User: I'd like to work through a set of changes to a nanobody aimed at EPIC1, a cystatin-like cysteine protease inhibitor from the plant pathogen Phytophthora. The sequence I have may be only one domain of it.
Target, EPIC1: MTFLRPILALLAATALVTTSAQVDGGYSKKEVTPEDMELLQKAQSNVSAYNSDVTSRICYLKVDSLETQVVSGENYKFHVSGCSVNSDNELGGCANQNCESSKYDIVIYSQSWTNTLEVTSITPVK
Starting nanobody: QVQLVESGGGSAQPGGSLRLSCAVSGSTFTTLAMGWFRQAPGKQRELVARIYTDFGFKNYADSVKGRFTISRDNGWNTVYLQSNSLKPEDSAVYYCNVLLEREDKDRIYGYWGQGTQVTVSS

Folding the sequences together gives this model.
């Protein structure tokens, strides 16, 4: 007397909603801290930290606001008032410039566990 | 018109201290930053210290970190540089610098003092 029962596996593999894995989820506002200002100065004053596609050269006069975005690491978008400069020696916080200020967005990628800082874009804002 | 008046320069022995002051007058602007630069004979003018009104951020040259302290009064009318543990290499003309913003023009102006000599004996 042997009884065999087929097992119906009704567990549909729910296609897990990982469809948002590469969604550029937007930035969240962050209060600016002294540590954030150190990050900005360290990266933006150092042309060796610039992505090769970044050709804008500015100095910042003030940080108007900060947003962050979680990736594999963190993107920092600094909304700054700043000025165009003519040399890499003038990057970072403005020092000697008489200038008409403009608005710029500076994006810095940070990955703290590898000590990575990269300026990935500097974009004029209308 | 904006005027900058520097004081506190002079001579010091190695390991000594000086306190530089820079008073800003005539301003109808918003102060963005105040600071100190220096220039030794035959050298380029270099940043010593700068303080920004935003977030209390202070920037120092590596050569002075831990020895010099920048500060200001509550009204942002006077900036100070407390220069401790002075070395002969600190001998230079020290220049006050301020960055001011005009709201009506959305323009930033940099102003320089005439300089004050700091001499540290060798």
């Amino acid at each position: 007397m042997t009884f065999l029962r087929p097992i119906l596996a009704l567990l549909a593999a729910t296609a897990l909603v990982t469809t948002s894995a590469q969604v550029d989820g937007g930035y969240s506002k962050k209060e600016v801290t002294p540590e954030d200002m150190e990050l900005l100065q360290k990266a933006q004053s150092n042309v060796s930290a610039y992505n090769s596609d970044v050709t804008s050269r500015i100095c910042y006069l003030k940080v108007d606001s900060l947003e962050t975005q979680v990736v594999s690491g963190e993107n920092y978008k600094f909304h700054v008032s700043g000025c165009s400069v003519n040399s890499d020696n003038e990057l970072g916080g403005c020092a000697n410039q008489n200038c008409e200020s403009s608005k710029y967005d500076i994006v810095i990628y940070s990955q703290s566990w590898t000590n990575t800082l990269e300026v990935t874009s500097i974009t004029p804002v209308k | 018109q904006v005027q900058l008046v520097e004081s506190g320069g002079g001579s010091a022995q190695p390991g000594g201290s000086l306190r530089l002051s820079c008073a800003v007058s005539g301003s109808t602007f918003t102060t963005l930053a105040m600071g100190w630069f220096r220039q030794a004979p035959g050298k380029q003018r270099e940043l010593v210290a700068r303080i920004y009104t935003d977030f209390g951020f202070k920037n120092y040259a590596d050569s002075v970190k831990g020895r010099f302290t920048i500060s200001r009064d509550n009204g942002w009318n006077t900036v100070y540089l407390q220069s401790n543990s002075l070395k002969p290499e600190d001998s230079a003309v020290y220049y006050c610098n301020v960055l001011l913003e005009r709201e009506d023009k959305d323009r930033i102006y940099g102003y320089w003092g005439q300089g004050t000599q700091v001499t540290v004996s060798s």
How does the starting design sit on the target?

Model: It has no settled position: the model can't place it on EPIC1 with confidence, so no contact of the starting design can be trusted. Everything discussed here, structures and outcomes alike, is computed by a model, and nothing has been checked at the bench. Residue numbers simply count along each chain as shown, so they differ from standard antibody numbering. The binder's three variable loops are CDR1, CDR2 and CDR3, and those are where to look for contacts.

User: Start with CDR3, the longest loop. What happens with Leu99Trp, which swaps a medium-sized greasy side chain for a large aromatic one?

Model: Predicted binding is weaker for the Leu99Trp mutant, so the starting design remains the current lead. The contacts can't say why, because neither version has a trustworthy placement. At most, the extra bulk of Trp brings no predicted benefit here.

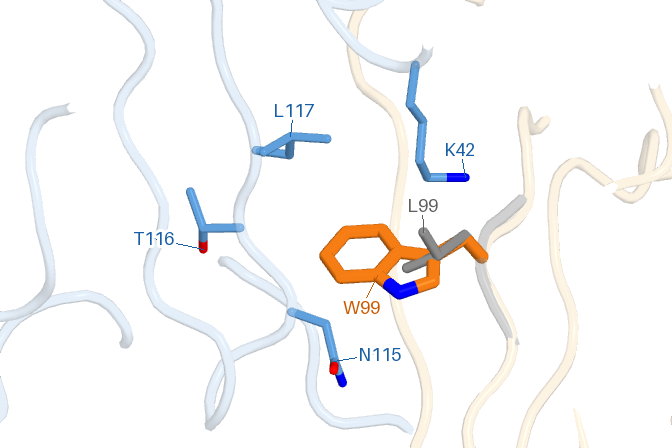
Leu99Trp in close-up, with the old binder laid onto the new pose: old side chain gray, new one orange, and target residues Lys42, Asn115, Thr116 and Leu117 blue. Dashes in these pictures mark polar contacts in a single prediction; a bond that most other predictions lack is treated as absent in the text.

User: Next, a double mutant of the starting design, Ala33Ile/Tyr52Phe. The first substitution enlarges a small CDR1 side chain, and the second strips the hydroxyl from a CDR2 tyrosine. How does it do?

Model: It shows a large predicted gain and becomes the current lead, so Ile33 and Phe52 are both carried forward. The complex now has a confident placement. In it, the binder's Ile33 rests against the target's Leu61, and the binder's Phe52 against the target's Tyr60. Two greasier side chains meeting a strand that offers Leu and Tyr is sensible chemistry, and probably part of the gain. The substitutions came together, though, so neither can claim the credit.

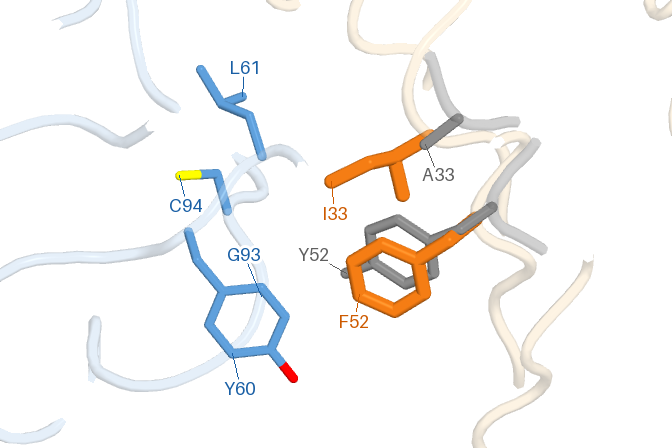
Ala33Ile and Tyr52Phe in close-up, with target residues Tyr60, Leu61, Gly93 and Cys94.

User: If a greasy residue sits at 33, what about a flat aromatic one? Try Ile33Phe.

Model: That substitution brings a large predicted loss, and Ile33 stays. The confident placement disappears, and the contact between Ile33 and the target's Leu61 goes with it. Phe is also hydrophobic, so greasiness alone doesn't settle the matter. Its larger, rigid ring may simply fit poorly in the space that Ile occupies.

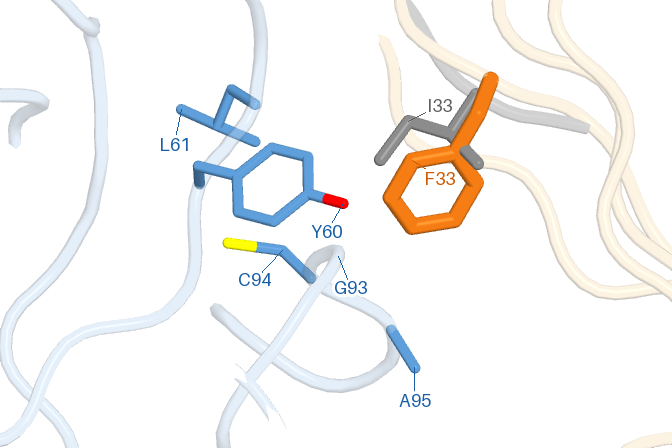
Ile33Phe in close-up, laid onto the earlier design's pose, with target residues Tyr60, Leu61, Gly93, Cys94 and Ala95.

User: Back to CDR3 position 99, this time going smaller, with Leu99Val in the current lead.

Model: Leu99Val is expected to enhance affinity by a wide margin, and this mutant is the new current lead. Oddly, the contacts of residue 99 itself are unchanged: Val99 touches the target's Cys94 and Ala95, just as Leu99 did. The difference shows up further along the loop, where the binder's Ile108 now packs against Cys83 and forms a backbone-to-backbone hydrogen bond with Asn98 of the target. One inference is that the slimmer Val lets CDR3 settle closer.

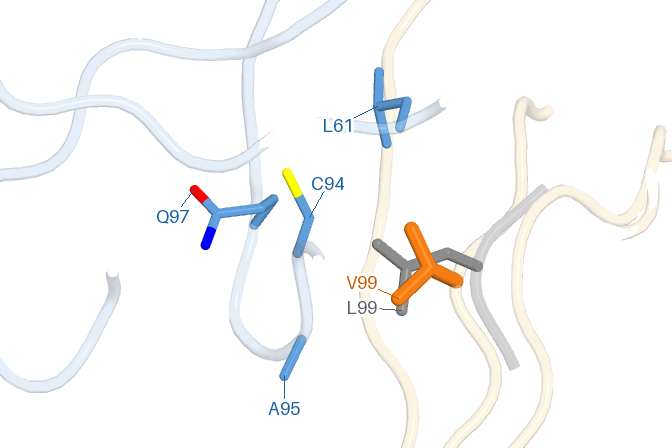
Leu99Val in close-up, with target residues Leu61, Cys94, Ala95 and Gln97.

User: Now two CDR3 substitutions at once, Asn97Asp/Gly110Ser. One adds a negative charge, and the other puts a small polar side chain where there was none. In the current lead, what do those residues do, and does the pair help?

Model: The pair hurts, with a large predicted loss, so the current lead keeps Asn97 and Gly110. In that lead, the side chain of Asn97 hydrogen-bonds to the backbone of the target's Ala95 and also packs on it, while the backbone of Gly110 bonds with the backbone of Gln97. Asp97 still touches Ala95 but loses the hydrogen bond, perhaps because a charged group suits that spot less well than a neutral amide.

Ser110 actually gains contacts with Asn96 and Gln97 and keeps the backbone bond. Elsewhere, the binder's Asp54 picks up a hydrogen bond to the backbone of Val63, but Val99 loses both its target contacts and Arg107 loses its bond to the backbone of Asn98. Which substitution does the damage can't be told from this mutant.

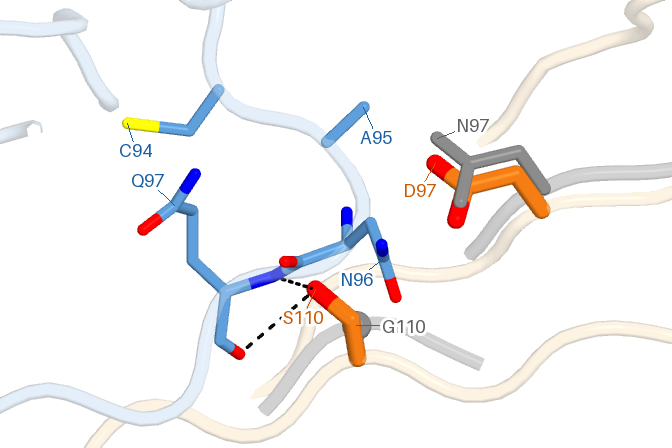
Asn97Asp and Gly110Ser in close-up, with target residues Cys94, Ala95, Asn96 and Gln97.

User: What if position 110 changes alone, to the stiffest residue available? Gly110Pro.

Model: Predicted binding is essentially level, so the current lead is unchanged and Gly110 stays. The swap trades one kind of contact for another. The backbone hydrogen bond to the target's Gln97 is gone, but the Pro110 ring packs on Asn96, Gln97 and Asn98, and the binder's Arg107 also comes to rest on Asn98. Against that, Val99 loses Cys94, and Ile108 loses both Cys83 and its backbone bond with Asn98. The gains and losses may roughly cancel.

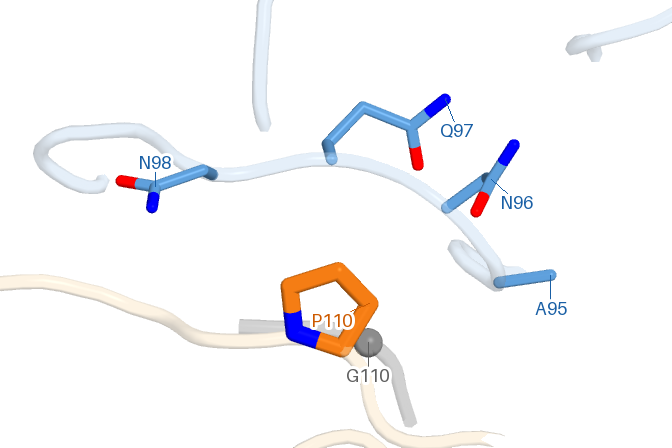
Gly110Pro in close-up, with target residues Ala95, Asn96, Gln97 and Asn98.

User: Another CDR3 pair: Asn97Tyr/Tyr109Gly. An aromatic ring appears at one position and vanishes from the other.

Model: This mutant is predicted to bind far more weakly, and both original residues stay in the current lead. Tyr97 still packs on the target's Ala95 but lacks the hydrogen bond that Asn97 makes to its backbone. At 109, Tyr packs on Asn98, whereas Gly, with no side chain, only grazes Gln97 and Asn98. Arg107 also loses its hydrogen bonds to Asn98, and Ile108 its contact with Cys83. Lost polar and aromatic contacts fit the result, but the two substitutions can't be separated.

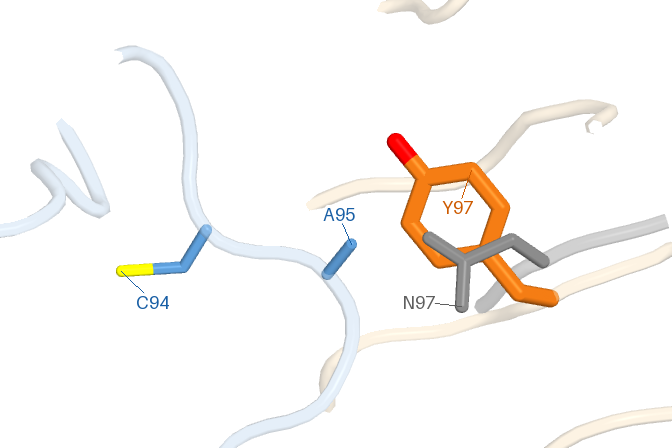
Asn97Tyr in close-up, from the mutant that also carries Tyr109Gly, with target residues Cys94 and Ala95.

User: Let's move to CDR2, with Asp54Ser/Phe57Tyr. One removes a negative charge, and the other adds a hydroxyl to an aromatic ring.

Model: The double mutant gives a clear predicted gain and becomes the current lead, with Ser54 and Tyr57 carried forward. Ser54 keeps the contact that Asp54 had with the target's Lys62 and adds a hydrogen bond to the backbone of Val63. Phe57 lay across Val32, Thr33, Pro34 and Met37; Tyr57 keeps only Met37 but reaches Glu38, packing on it and hydrogen-bonding to it.

Arg50 also gains a bond to the backbone of Cys94, and Phe55 now packs on Val32, while Phe52 leaves Leu61 and Ile108 gives up its backbone bond with Asn98. A polar hydroxyl near an acidic residue is a plausible source of the gain, but the pair shares the credit.

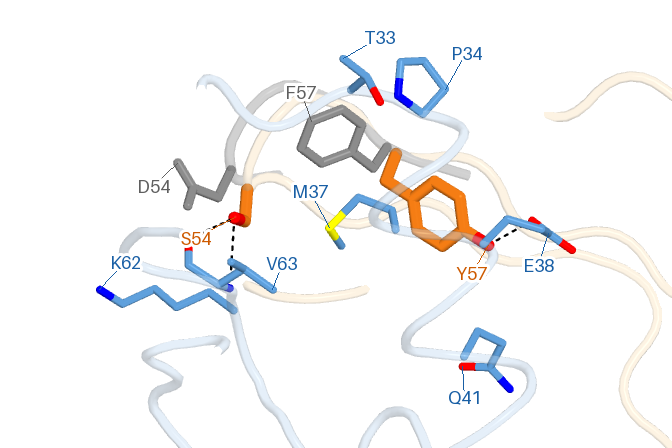
Phe57Tyr and Asp54Ser in close-up, with target residues Thr33, Pro34, Met37, Glu38, Gln41, Lys62 and Val63.

User: Would a hydroxyl do the same for the neighboring ring? Phe55Tyr.

Model: No real change is predicted, and Phe55 stays in the current lead. Tyr55 keeps the packing on the target's Val32 and adds contact with Val63, including a hydrogen bond to its backbone. On paper that looks like an improvement, yet the prediction doesn't reward it, and the contacts don't show why.

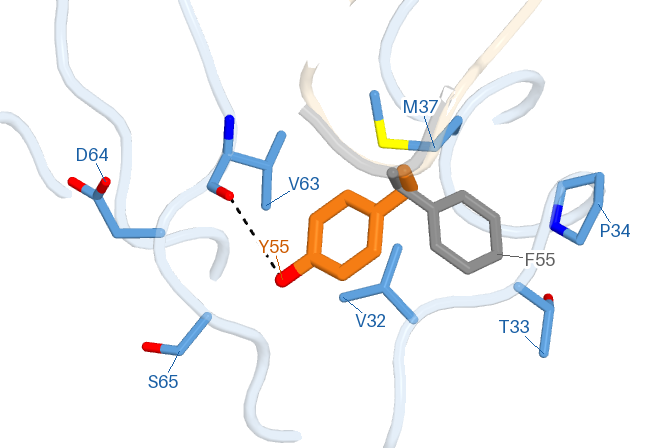
Phe55Tyr in close-up, with target residues Val32, Thr33, Pro34, Met37, Val63, Asp64 and Ser65.

User: And the same substitution joined by one in CDR3, Phe55Tyr/Asp106Leu, where an acidic residue becomes a greasy one?

Model: Again, predicted binding is about even with the current lead, which stands. Tyr55 behaves much as it does alone, this time with hydrogen bonds to the backbones of both Val63 and Asp64. Asp106 only brushes the target's Glu100, and Leu106 does little more, skimming Cys99 and Glu100. A side chain at the rim of the contact may have little influence, whether charged or greasy.

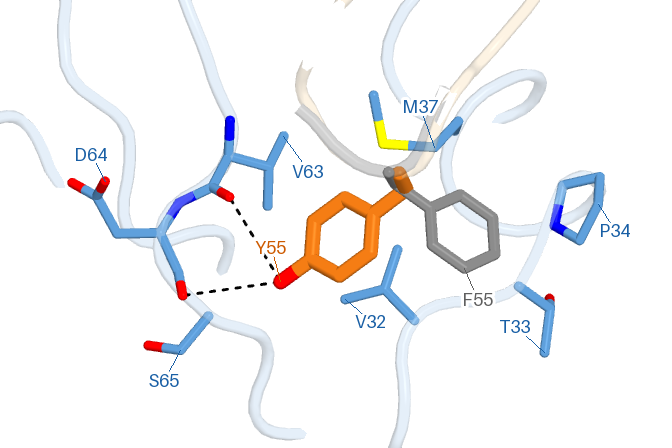
Phe55Tyr in close-up, from the mutant that also carries Asp106Leu, with target residues Val32, Thr33, Pro34, Met37, Val63, Asp64 and Ser65.

User: Ile108 keeps coming up. In the current lead, what does it touch, and what does trimming it do? Ile108Val.

Model: The trim is predicted to be neutral, so Ile108 remains. In the current lead, Ile108 packs on the target's Leu61, Cys83, Cys99 and Ser101, and its backbone bonds with that of Cys99. Val108 keeps Leu61 and the backbone bond but gives up the other three packing contacts. What the two versions share may be what matters most: a branched greasy side chain on Leu61 and an intact backbone bond.

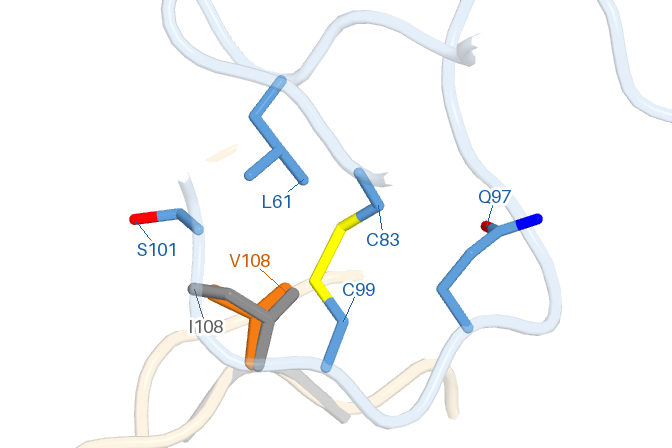
Ile108Val in close-up, with target residues Leu61, Cys83, Gln97, Cys99 and Ser101.

User: Return to CDR2 for Tyr57Thr/Asn59Gly, which shrinks two neighbors that face the target's helix.

Model: A large predicted loss follows, and the current lead keeps Tyr57 and Asn59. Thr57 still touches Met37 but no longer reaches Glu38, so both the packing and the hydrogen bond there are lost. Asn59 packs on the target's Gln41, which Gly59 merely skims.

The rest of the interface shifts too. Ile33 moves from Gly93 to Leu61, Phe52 gains Met37 and Leu61, Arg50 loses its bond to the backbone of Cys94, and Ile108 loses Cys83. The new greasy contacts evidently don't make up for the losses, though this mutant can't say which substitution costs more.

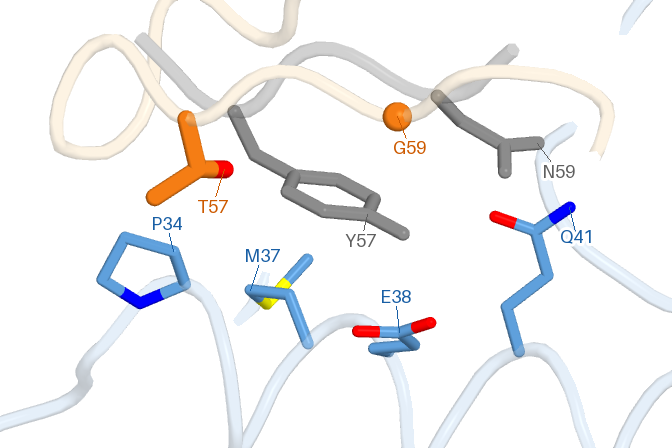
Tyr57Thr and Asn59Gly in close-up, with target residues Pro34, Met37, Glu38 and Gln41.

User: Another CDR2 pair, Ser54Phe/Phe55Leu: a large ring replaces a small polar residue, and the ring next door becomes a smaller greasy side chain.

Model: Predicted binding is much weaker, and Ser54 and Phe55 stay. The confident placement is lost altogether, so the contacts of Ser54 with Lys62 and the Val63 backbone, and of Phe55 with Val32, have no reliable replacement. A bulky, nonpolar ring is a doubtful match for a spot beside a charged lysine, but the loss belongs to the pair.

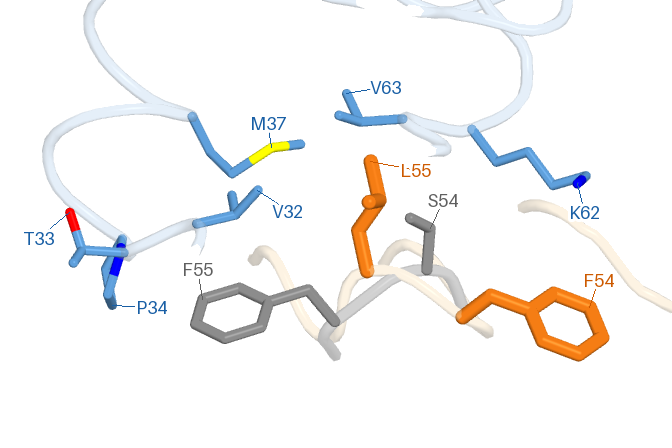
Ser54Phe and Phe55Leu in close-up, laid onto the earlier design's pose, with target residues Val32, Thr33, Pro34, Met37, Lys62 and Val63.

User: Can position 57 be tested by itself? Tyr57Ser keeps a hydroxyl but drops the ring.

Model: On its own, Tyr57Ser is expected to reduce affinity sharply, so Tyr57 holds its place. Ser57 still touches Met37 but loses both the packing and the hydrogen bond to Glu38. Further off, Val99 loses Cys94 and Ile108 loses Cys83, while the binder's framework Phe37 gains a contact with Ala95. A hydroxyl alone evidently isn't enough; the likely reason is that Ser is too small to do what the tyrosine ring does.

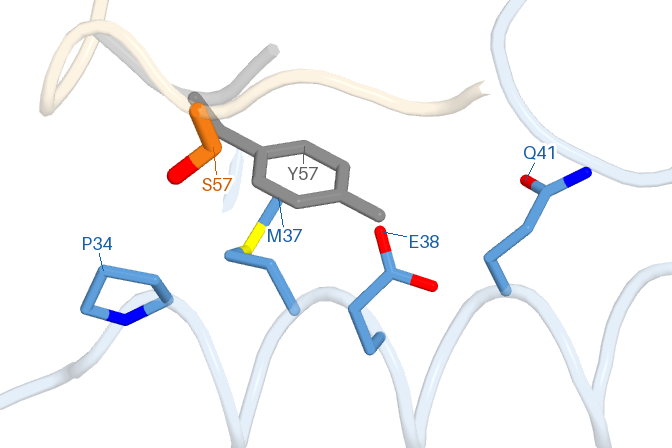
Tyr57Ser in close-up, with target residues Pro34, Met37, Glu38 and Gln41.

User: What about a charged residue in CDR3, Lys105Thr?

Model: The prediction barely moves, and Lys105 stays. Neither Lys105 nor Thr105 has a steady contact with the target, which fits the flat result: losing a positive charge costs little where nothing is being touched.

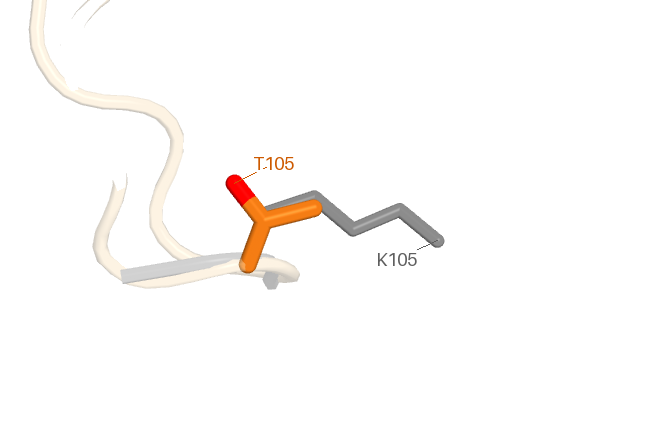
Lys105Thr in close-up, with no target residue near enough to be drawn.

User: So which design comes out on top, and what should I take from it?

Model: The best is the mutant that brought in Ser54 and Tyr57. It differs from the starting design by Ala33Ile, Tyr52Phe, Asp54Ser, Phe57Tyr and Leu99Val, and is predicted to bind far more strongly, with a confident placement.
Final design: QVQLVESGGGSAQPGGSLRLSCAVSGSTFTTLIMGWFRQAPGKQRELVARIFTSFGYKNYADSVKGRFTISRDNGWNTVYLQSNSLKPEDSAVYYCNVVLEREDKDRIYGYWGQGTQVTVSS

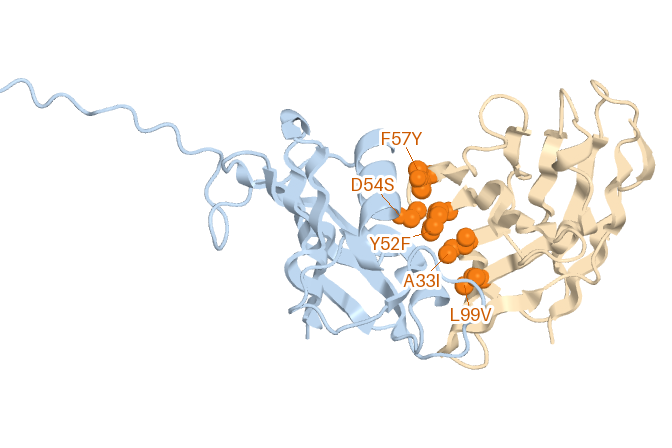
The whole final complex, with the target pale blue, the binder pale orange, and the side chains that differ from the start shown as orange spheres.

User: Then what does this target want from a binder?

Model: The predictions favor a binder that meets three neighboring surfaces of EPIC1: the loop from Gly93 to Ser101, the strand from Tyr60 to Val63, and the helix face around Met37, Glu38 and Gln41.

For the loop, they favor a compact greasy residue at 99, where Val clearly beats Leu. Asn97 is worth keeping for its hydrogen bond to the Ala95 backbone, as is Tyr109 for its packing on Asn98, although both were changed only in pairs. Position 110 accepts Gly or Pro, and 108 accepts Ile or Val. Arg50, Arg107 and Trp112 also make polar contacts with this loop, but none of them was varied.

For the strand, Ile33 is favored over Phe. Phe52 and Ser54 belong to winning pairs, so their separate worth is unproven. Position 55 takes Phe or Tyr equally well.

For the helix, the clearest need is a tyrosine at 57, which packs on Met37 and Glu38 and hydrogen-bonds to Glu38; Ser there is costly even alone. Asn59, on Gln41, looks worth keeping, with the doubt that it was changed only alongside 57.

What to avoid is extra bulk at 33 and the loss of the ring at 57. Be wary, too, of a charge or a ring at 97 and of a large ring at 54, though those warnings come from paired changes. Positions 105 and 106, at or beyond the edge of the contact, seem to matter little.